The starting design was a 71-residue minibinder whose three helices lay against a surface, made largely of loops, on azurin, a copper-binding electron-transfer protein from Gammaproteobacteria.

Target sequence: MHLQPSRKTLTHAATGVLLMLMSLSAMAACEVQISAPDGLSFDLKELSVERSCGTVKLTFTHTGKLAKNIMGHNWVLSKAADLTGIATDGQKAGLDNDYVKPGDTRVLAFTKIIGGGESTSINFSLEGLRESEYTYFCSFPGHWAIMKGLLKIN

Starting design: QGFDFAALAAAEGMSGAEYLRYILRELKPEIDYLEDVKREFPDSPEAEPIEFQIENFKRVYKKAAEELKKQ

In silico complex, binder last:
Amino acid sequence: MHLQPSRKTLTHAATGVLLMLMSLSAMAACEVQISAPDGLSFDLKELSVERSCGTVKLTFTHTGKLAKNIMGHNWVLSKAADLTGIATDGQKAGLDNDYVKPGDTRVLAFTKIIGGGESTSINFSLEGLRESEYTYFCSFPGHWAIMKGLLKIN
Amino acid sequence: QGFDFAALAAAEGMSGAEYLRYILRELKPEIDYLEDVKREFPDSPEAEPIEFQIENFKRVYKKAAEELKKQ
Repeated sequence: MHLQPSRKTLTHAATGVLLMLMSLSAMAACEVQISAPDGLSFDLKELSVERSCGTVKLTFTHTGKLAKNIMGHNWVLSKAADLTGIATDGQKAGLDNDYVKPGDTRVLAFTKIIGGGESTSINFSLEGLRESEYTYFCSFPGHWAIMKGLLKIN
Repeated sequence: QGFDFAALAAAEGMSGAEYLRYILRELKPEIDYLEDVKREFPDSPEAEPIEFQIENFKRVYKKAAEELKKQ
């Protein structure tokens, strides 16, 4: 057997395995999870996604037991410079609007306010998000002073 | 505004007393933390919303403590 199919097969198999591993990594980076407890913190201070994802699925979980009017949390994405304006206008919008002003164009993506034991998911587009870093925060009154982190787009 | 602690406890599969004790245990350190942040950054744009949250947590804490005494 001098056709050496093993060399060409191994080369193509190694290339195929490498491409599959790279594809799995890209898909894994396109679905992200983050949580917050009955406390003023996210479990992660940073999230990373690949620009090639196009669309990101974010799953947010409240791991506590307190009701959303006591210790409610959401996940709000914006430019860092817009955080304070979004949050102060969100406070006026009230809990019934998830502490996000309806139609606020500075808000790039957001989840509803959830309470303990709840989970929620959103999909948002990276199209038009031209910066490499954005800020996420909880817009619940008082939480946004502390509960914030970075979304990095690689 | 008002809190139906018994209904909130039931939603979590807890007794009323268990849920009231849970509120006291979880809110106290958060109140203390926010008081520290307010003291360190009194002139920041975050100072007013931090004060608002302290007041809300203290109100919930006080009501939970009063209700627990009735248990």

All structures and binding effects were computed rather than measured, and may be mistaken.

At one end of the interface, binder residues F3, L8, E12, Y19, Y22 and V60 gathered around the target segment from K65 to I70. Helix 2 ran past target D38, G39 and L40 to I146, while helix 3 covered the target loop from P141 to A145. Each new design was made from the best so far, called the reference, and compared with it. Residues belong to the binder unless assigned to the target.

Following L8A/Y19E, the complex showed severely impaired predicted binding. L8 in helix 1 had rested on target A67, and Y19 in helix 2 had hydrogen-bonded to the backbone of target K65 and A67. The variant could not be placed reliably. Alanine offers less packing surface, and a carboxylate cannot donate a hydrogen bond as tyrosine can, so either replacement may have contributed.

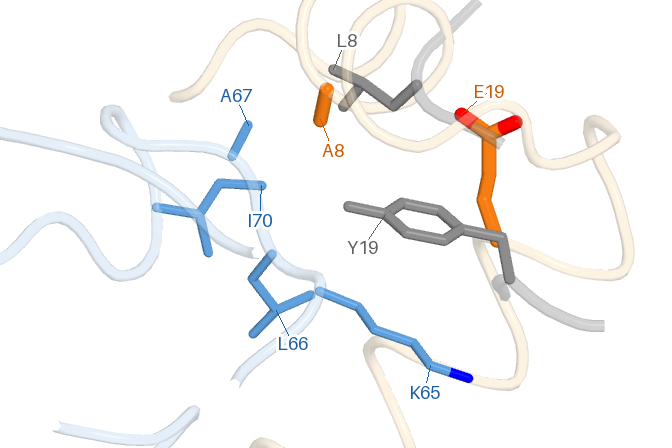
L8A and Y19E beside target K65, L66, A67 and I70, with old side chains in gray, new ones in orange and target residues in blue. Here and below, any dashes link polar atoms that lie close in one sampled model; a bond that most other predictions lack is treated as absent in the text.

The main finding for Y19N/P49V was that it greatly weakened the modelled interaction. No dependable binding mode emerged once Y19 and P49, which had touched target W144 from helix 3, were replaced. Asparagine can form hydrogen bonds but was perhaps too short to reach the target backbone, although its effect could not be separated from that of the valine.

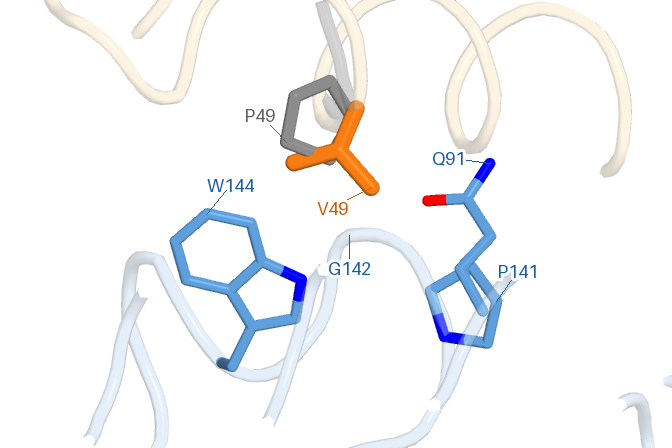
P49V, laid onto the earlier design's pose, with target Q91, P141, G142 and W144.

With E12A/L34K, predicted affinity worsened sharply. E12 in helix 1 had lain against target K65, and L34 in helix 2 against target L40; the variant's position on azurin was uncertain. Placing a charged lysine beside a hydrophobic leucine was a plausible cause, possibly compounded by the shortening at position 12.

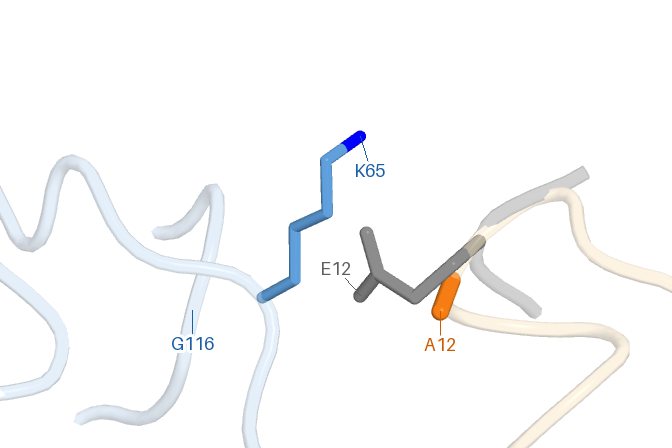
E12A with target K65 and G116.

The E30I/V60L variant lost predicted affinity. E30 in helix 2 had touched target G39 and hydrogen-bonded to the backbone of target L40, whereas isoleucine made only nonpolar contact with the latter. In helix 3, L60 met target I70 as valine had, but elsewhere L8 left target A67. Extra hydrophobic surface apparently did not make up for the lost bond and packing.

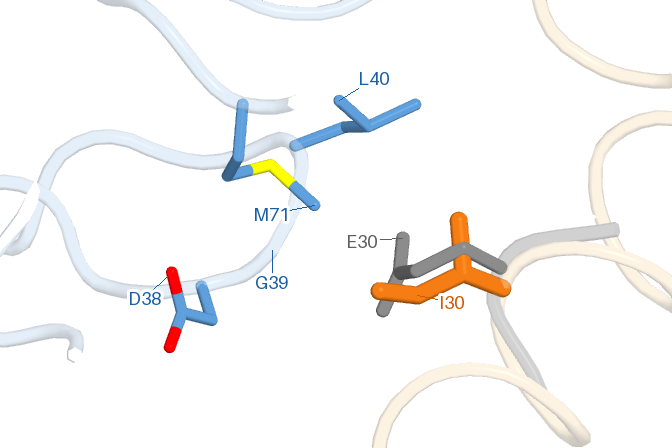
E30I with target D38, G39, L40 and M71.

Set against Y19W/E46R, the reference remained by far the better predicted binder. E46 in helix 3 had leaned on target W144 and A145, and Y19 had held the target backbone, but the variant yielded no trustworthy arrangement. Tryptophan is bulkier than tyrosine and lacks its hydroxyl, while arginine reversed a charge near target K148; either could have been disruptive.

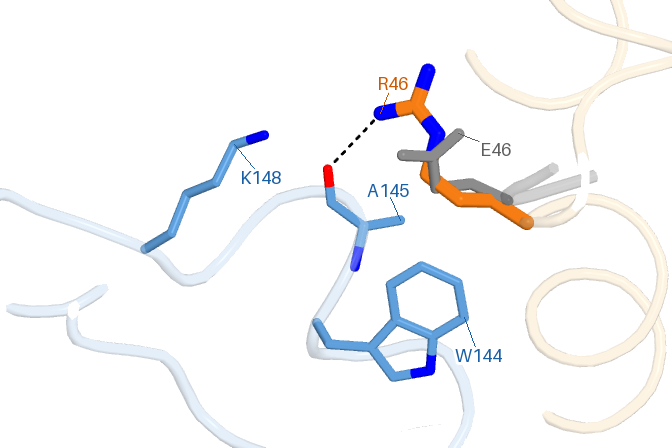
E46R with target W144, A145 and K148.

Following E30N/Q53Y, computed binding was impaired. The shorter N30 only grazed the target and lost the bond to the backbone of target L40. In helix 3, Y53 kept glutamine's hydrogen bond to target H143, exchanged a backbone bond to target P141 for one to target I70, and reached target F140. F52 also gained contact with target Q91. A decline despite these additions again suggested that E30 mattered.

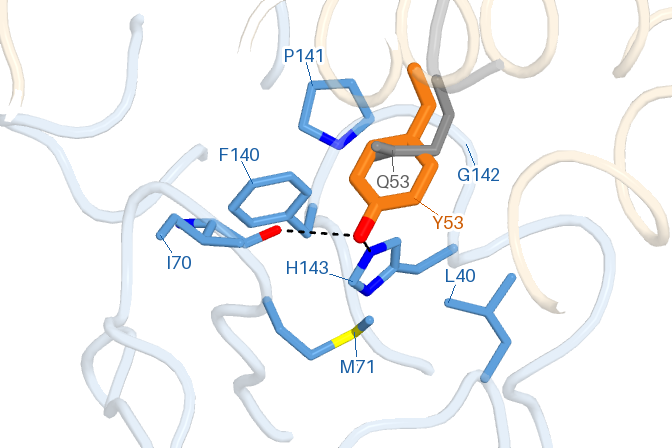
Q53Y with target I70, F140, P141, G142 and H143.

E46V/P49L left the predicted strength of the interaction about the same. V46 retained target A145 but lost target W144, while L49 kept its own contact with that tryptophan and added target G142. I50 and Q53 no longer packed against target A145 and H143, respectively. The pair was not retained, but tolerance at these positions pointed tentatively to Y19 as the cause of the earlier losses involving them.

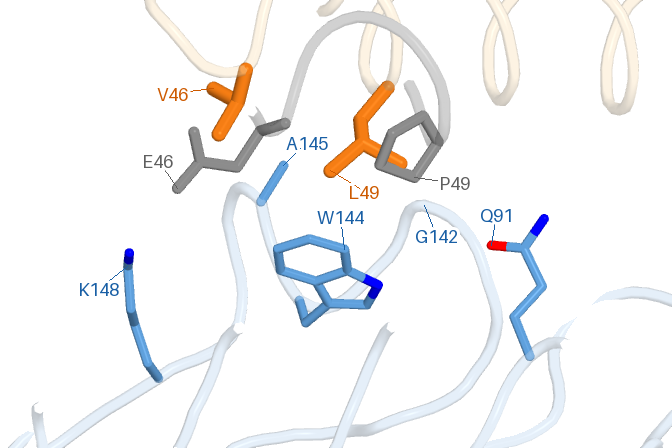
P49L and E46V with target G142, W144, A145 and K148.

The F52S/F57M variant roughly kept its predicted affinity. In helix 3, serine gave up the contact of F52 with target P141, and methionine stayed against target L40 while losing target M71. Neither aromatic ring therefore seemed essential. The starting design remained the reference.

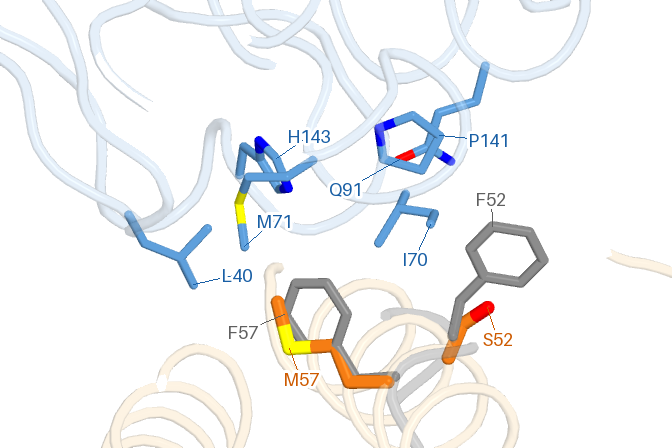
F57M and F52S with target L40, M71, Q91 and P141.

Set against E26I/F52E, the reference was outperformed as a predicted binder. E26 in helix 2 had merely brushed target D38 and L66, whereas isoleucine settled against the aspartate. E52 traded the ring's contact with target P141 for a hydrogen bond to target Q91. Removing a negative charge from beside another may have helped, as may the new bond. Both replacements were carried forward in the new reference.

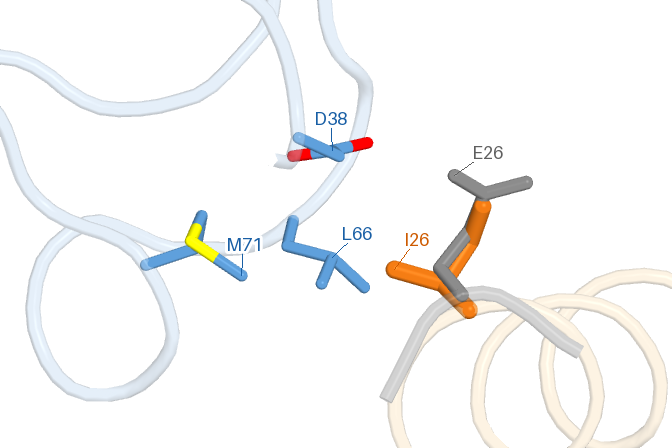
E26I with target D38, L66 and M71.

Following Y19H/L27P, modelled binding was greatly impaired. Y19 had lain along target K65 and bonded to its backbone, while L27 had only skimmed target L66, I70 and M71. No reliable complex was obtained. Histidine has less reach than tyrosine, and a proline within helix 2 could have distorted the helix that presents much of the interface.

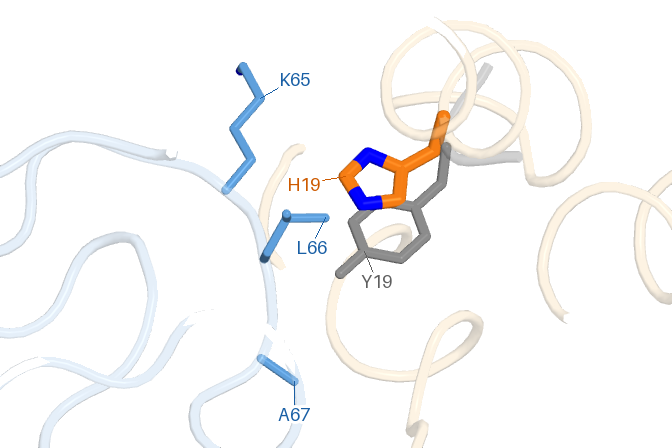
Y19H with target K65, L66 and A67.

The main finding for I23V/I50F was a weaker predicted interaction. Position 23 in helix 2 stayed at the fringe of target L66. Position 50 in helix 3 shifted its contact from target G142 to A145, and L27 gained target I70, but Q53 lost its hydrogen bonds to target H143 and the backbone of target P141. The larger ring may have nudged helix 3 out of its bonding geometry.

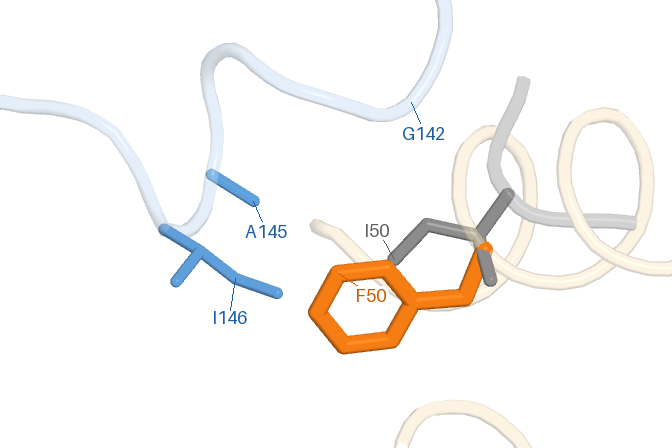
I50F with target G142, A145 and I146.

With F3Y/N56R, predicted affinity improved. In the N-terminal loop, tyrosine covered target N69 and I70 as phenylalanine had. N56 in helix 3 had lacked a consistent partner, but the longer arginine hydrogen-bonded to the backbone of target P141, which Q53 released. Arginine is a good donor for an exposed carbonyl, which may explain the gain, though the tyrosine could also have contributed. This design became the reference.

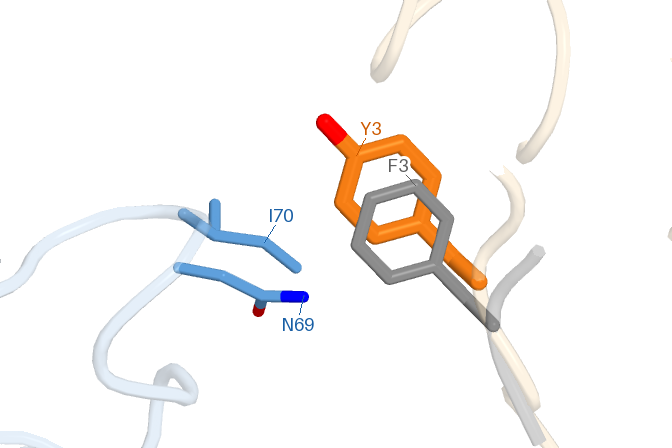
F3Y with target N69 and I70.

The L34A/R56T variant lost computed affinity. Alanine scarcely reached target L40, against which leucine had fitted, and threonine lost the bond to the backbone of target P141. A new salt bridge between E46 and target K148 did not compensate. Both positions plausibly needed longer side chains, although their shares of the loss were unresolved.

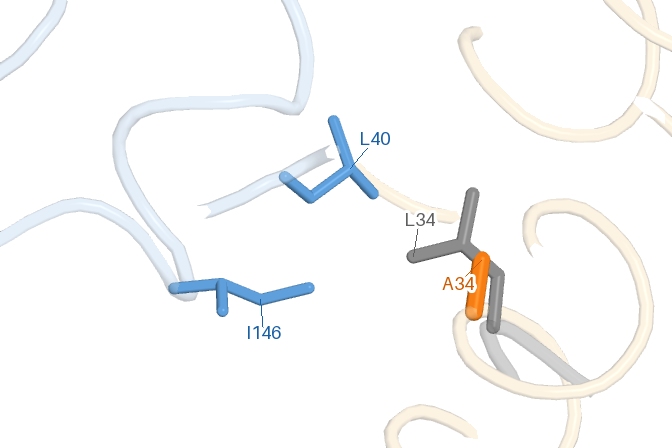
L34A with target L40 and I146.

Set against E12F/Y33L, the reference was surpassed in predicted binding. Glutamate had touched only target K65, whereas F12 also spread onto target G116 and G117. Glycines leave the backbone accessible, and a flat ring can lie against both this surface and the aliphatic stem of a lysine. In helix 2, L33 kept tyrosine's contact with target I146. The contacts suggested F12 as the source of the gain without isolating it, and both replacements entered the reference.

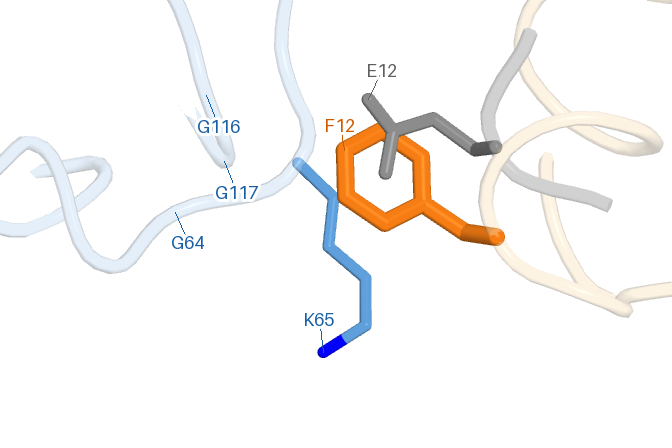
E12F with target G64, K65, G116 and G117.

Following P49A/I50L, the complex showed impaired predicted binding. Alanine kept target W144 but lost the contact that proline now made with target P141, while L50 met target A145 as isoleucine had. R56 gained contact with target F140 but lost its backbone hydrogen bond, and M14 left target K65. Small changes of shape early in helix 3 may thus have altered how the binder was seated.

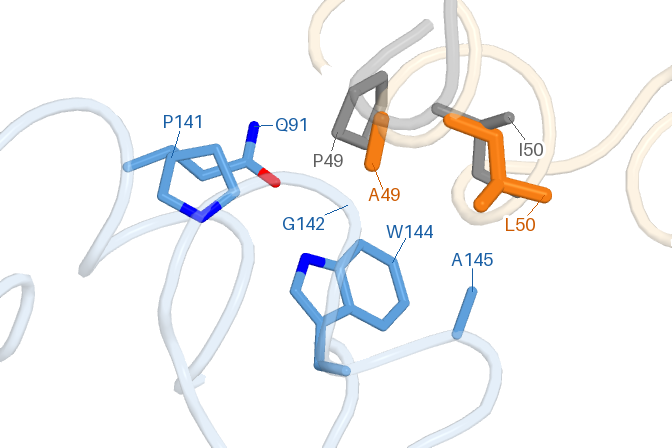
P49A and I50L with target P141, G142, W144 and A145.

Y22N/P45I weakened the modelled interaction. Y22 in helix 2 had hydrogen-bonded to target D38 and nestled among target D38, K65 and L66, whereas asparagine retained only a glancing contact with the lysine. In the loop before helix 3, I45 touched target T84 just as proline had. Loss of the tyrosine's ring and hydroxyl was therefore the likelier cause.

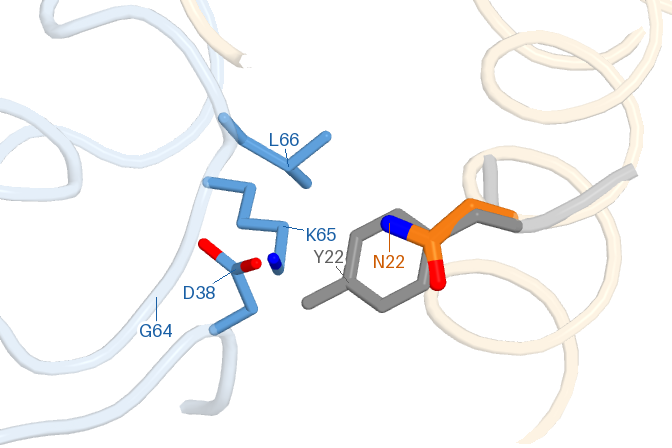
Y22N with target D38, G64, K65 and L66.

With Q53G/F57Y, predicted affinity worsened greatly. Glycine gave up glutamine's packing and hydrogen bond with target H143 and hardly reached target P141 and G142. Where F57 had rested on target M71, Y57 bonded to target H143 and the backbone of target I70. Elsewhere, R56 lost its bond to target P141 and F12 left target G117. Glycine may have both left a gap and destabilized helix 3, beyond what the new hydroxyl could repair.

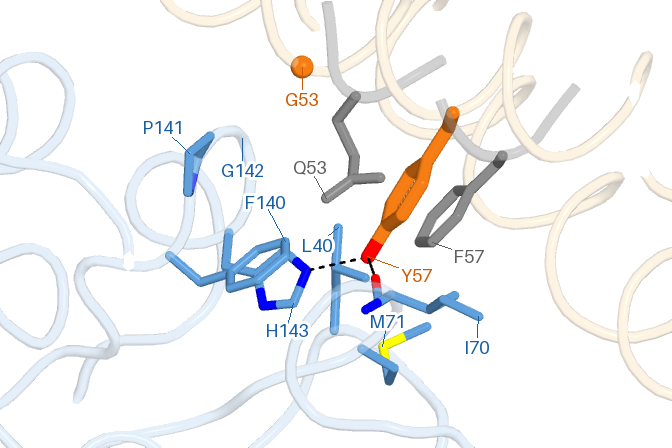
F57Y and Q53G with target I70, M71, P141, G142 and H143.

The best design overall was the reference established by E12F/Y33L. It carried F3Y/E12F/E26I/Y33L/F52E/N56R, had a confidently modelled interface, and was predicted to bind far better than the starting design.

Final design: QGYDFAALAAAFGMSGAEYLRYILRILKPEIDLLEDVKREFPDSPEAEPIEEQIERFKRVYKKAAEELKKQ

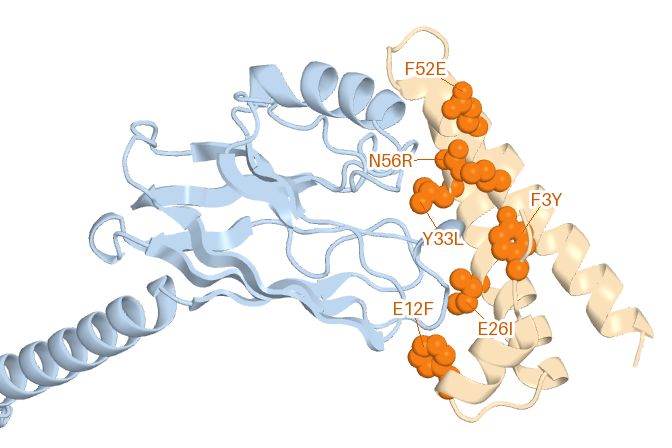
The whole final complex, with the target in pale blue, the binder in pale orange and side chains that differ from the start as orange spheres.

Taken together, the predictions favored a binder that packed against azurin's loops while hydrogen-bonding to their exposed backbone. Because replacements came in pairs, the preferences of single positions remained inferences. On helix 2, they favored tyrosine at 19 for the backbone of target K65, tyrosine at 22 for target D38, and glutamate at 30 for the backbone of target L40. Aliphatic side chains suited position 26 beside target D38, position 33 on target I146 and position 34 on target L40. Aromatic rings suited position 3 on target I70 and position 12 across target K65, G116 and G117. On helix 3, long polar side chains were favored: glutamate at 52 for target Q91, glutamine at 53 for target H143, and arginine at 56 for the backbone of target P141.

Positions 46, 49 and 57 tolerated some nonpolar alternatives. By contrast, every design that replaced Y19 fared far worse, and those that replaced Y22, E30, L34, I50 or Q53 all lost predicted affinity. The predictions argued against shortening the hydrogen-bonding side chains, placing lysine against target L40, or introducing proline or glycine into the middle of the helices that carried the interface.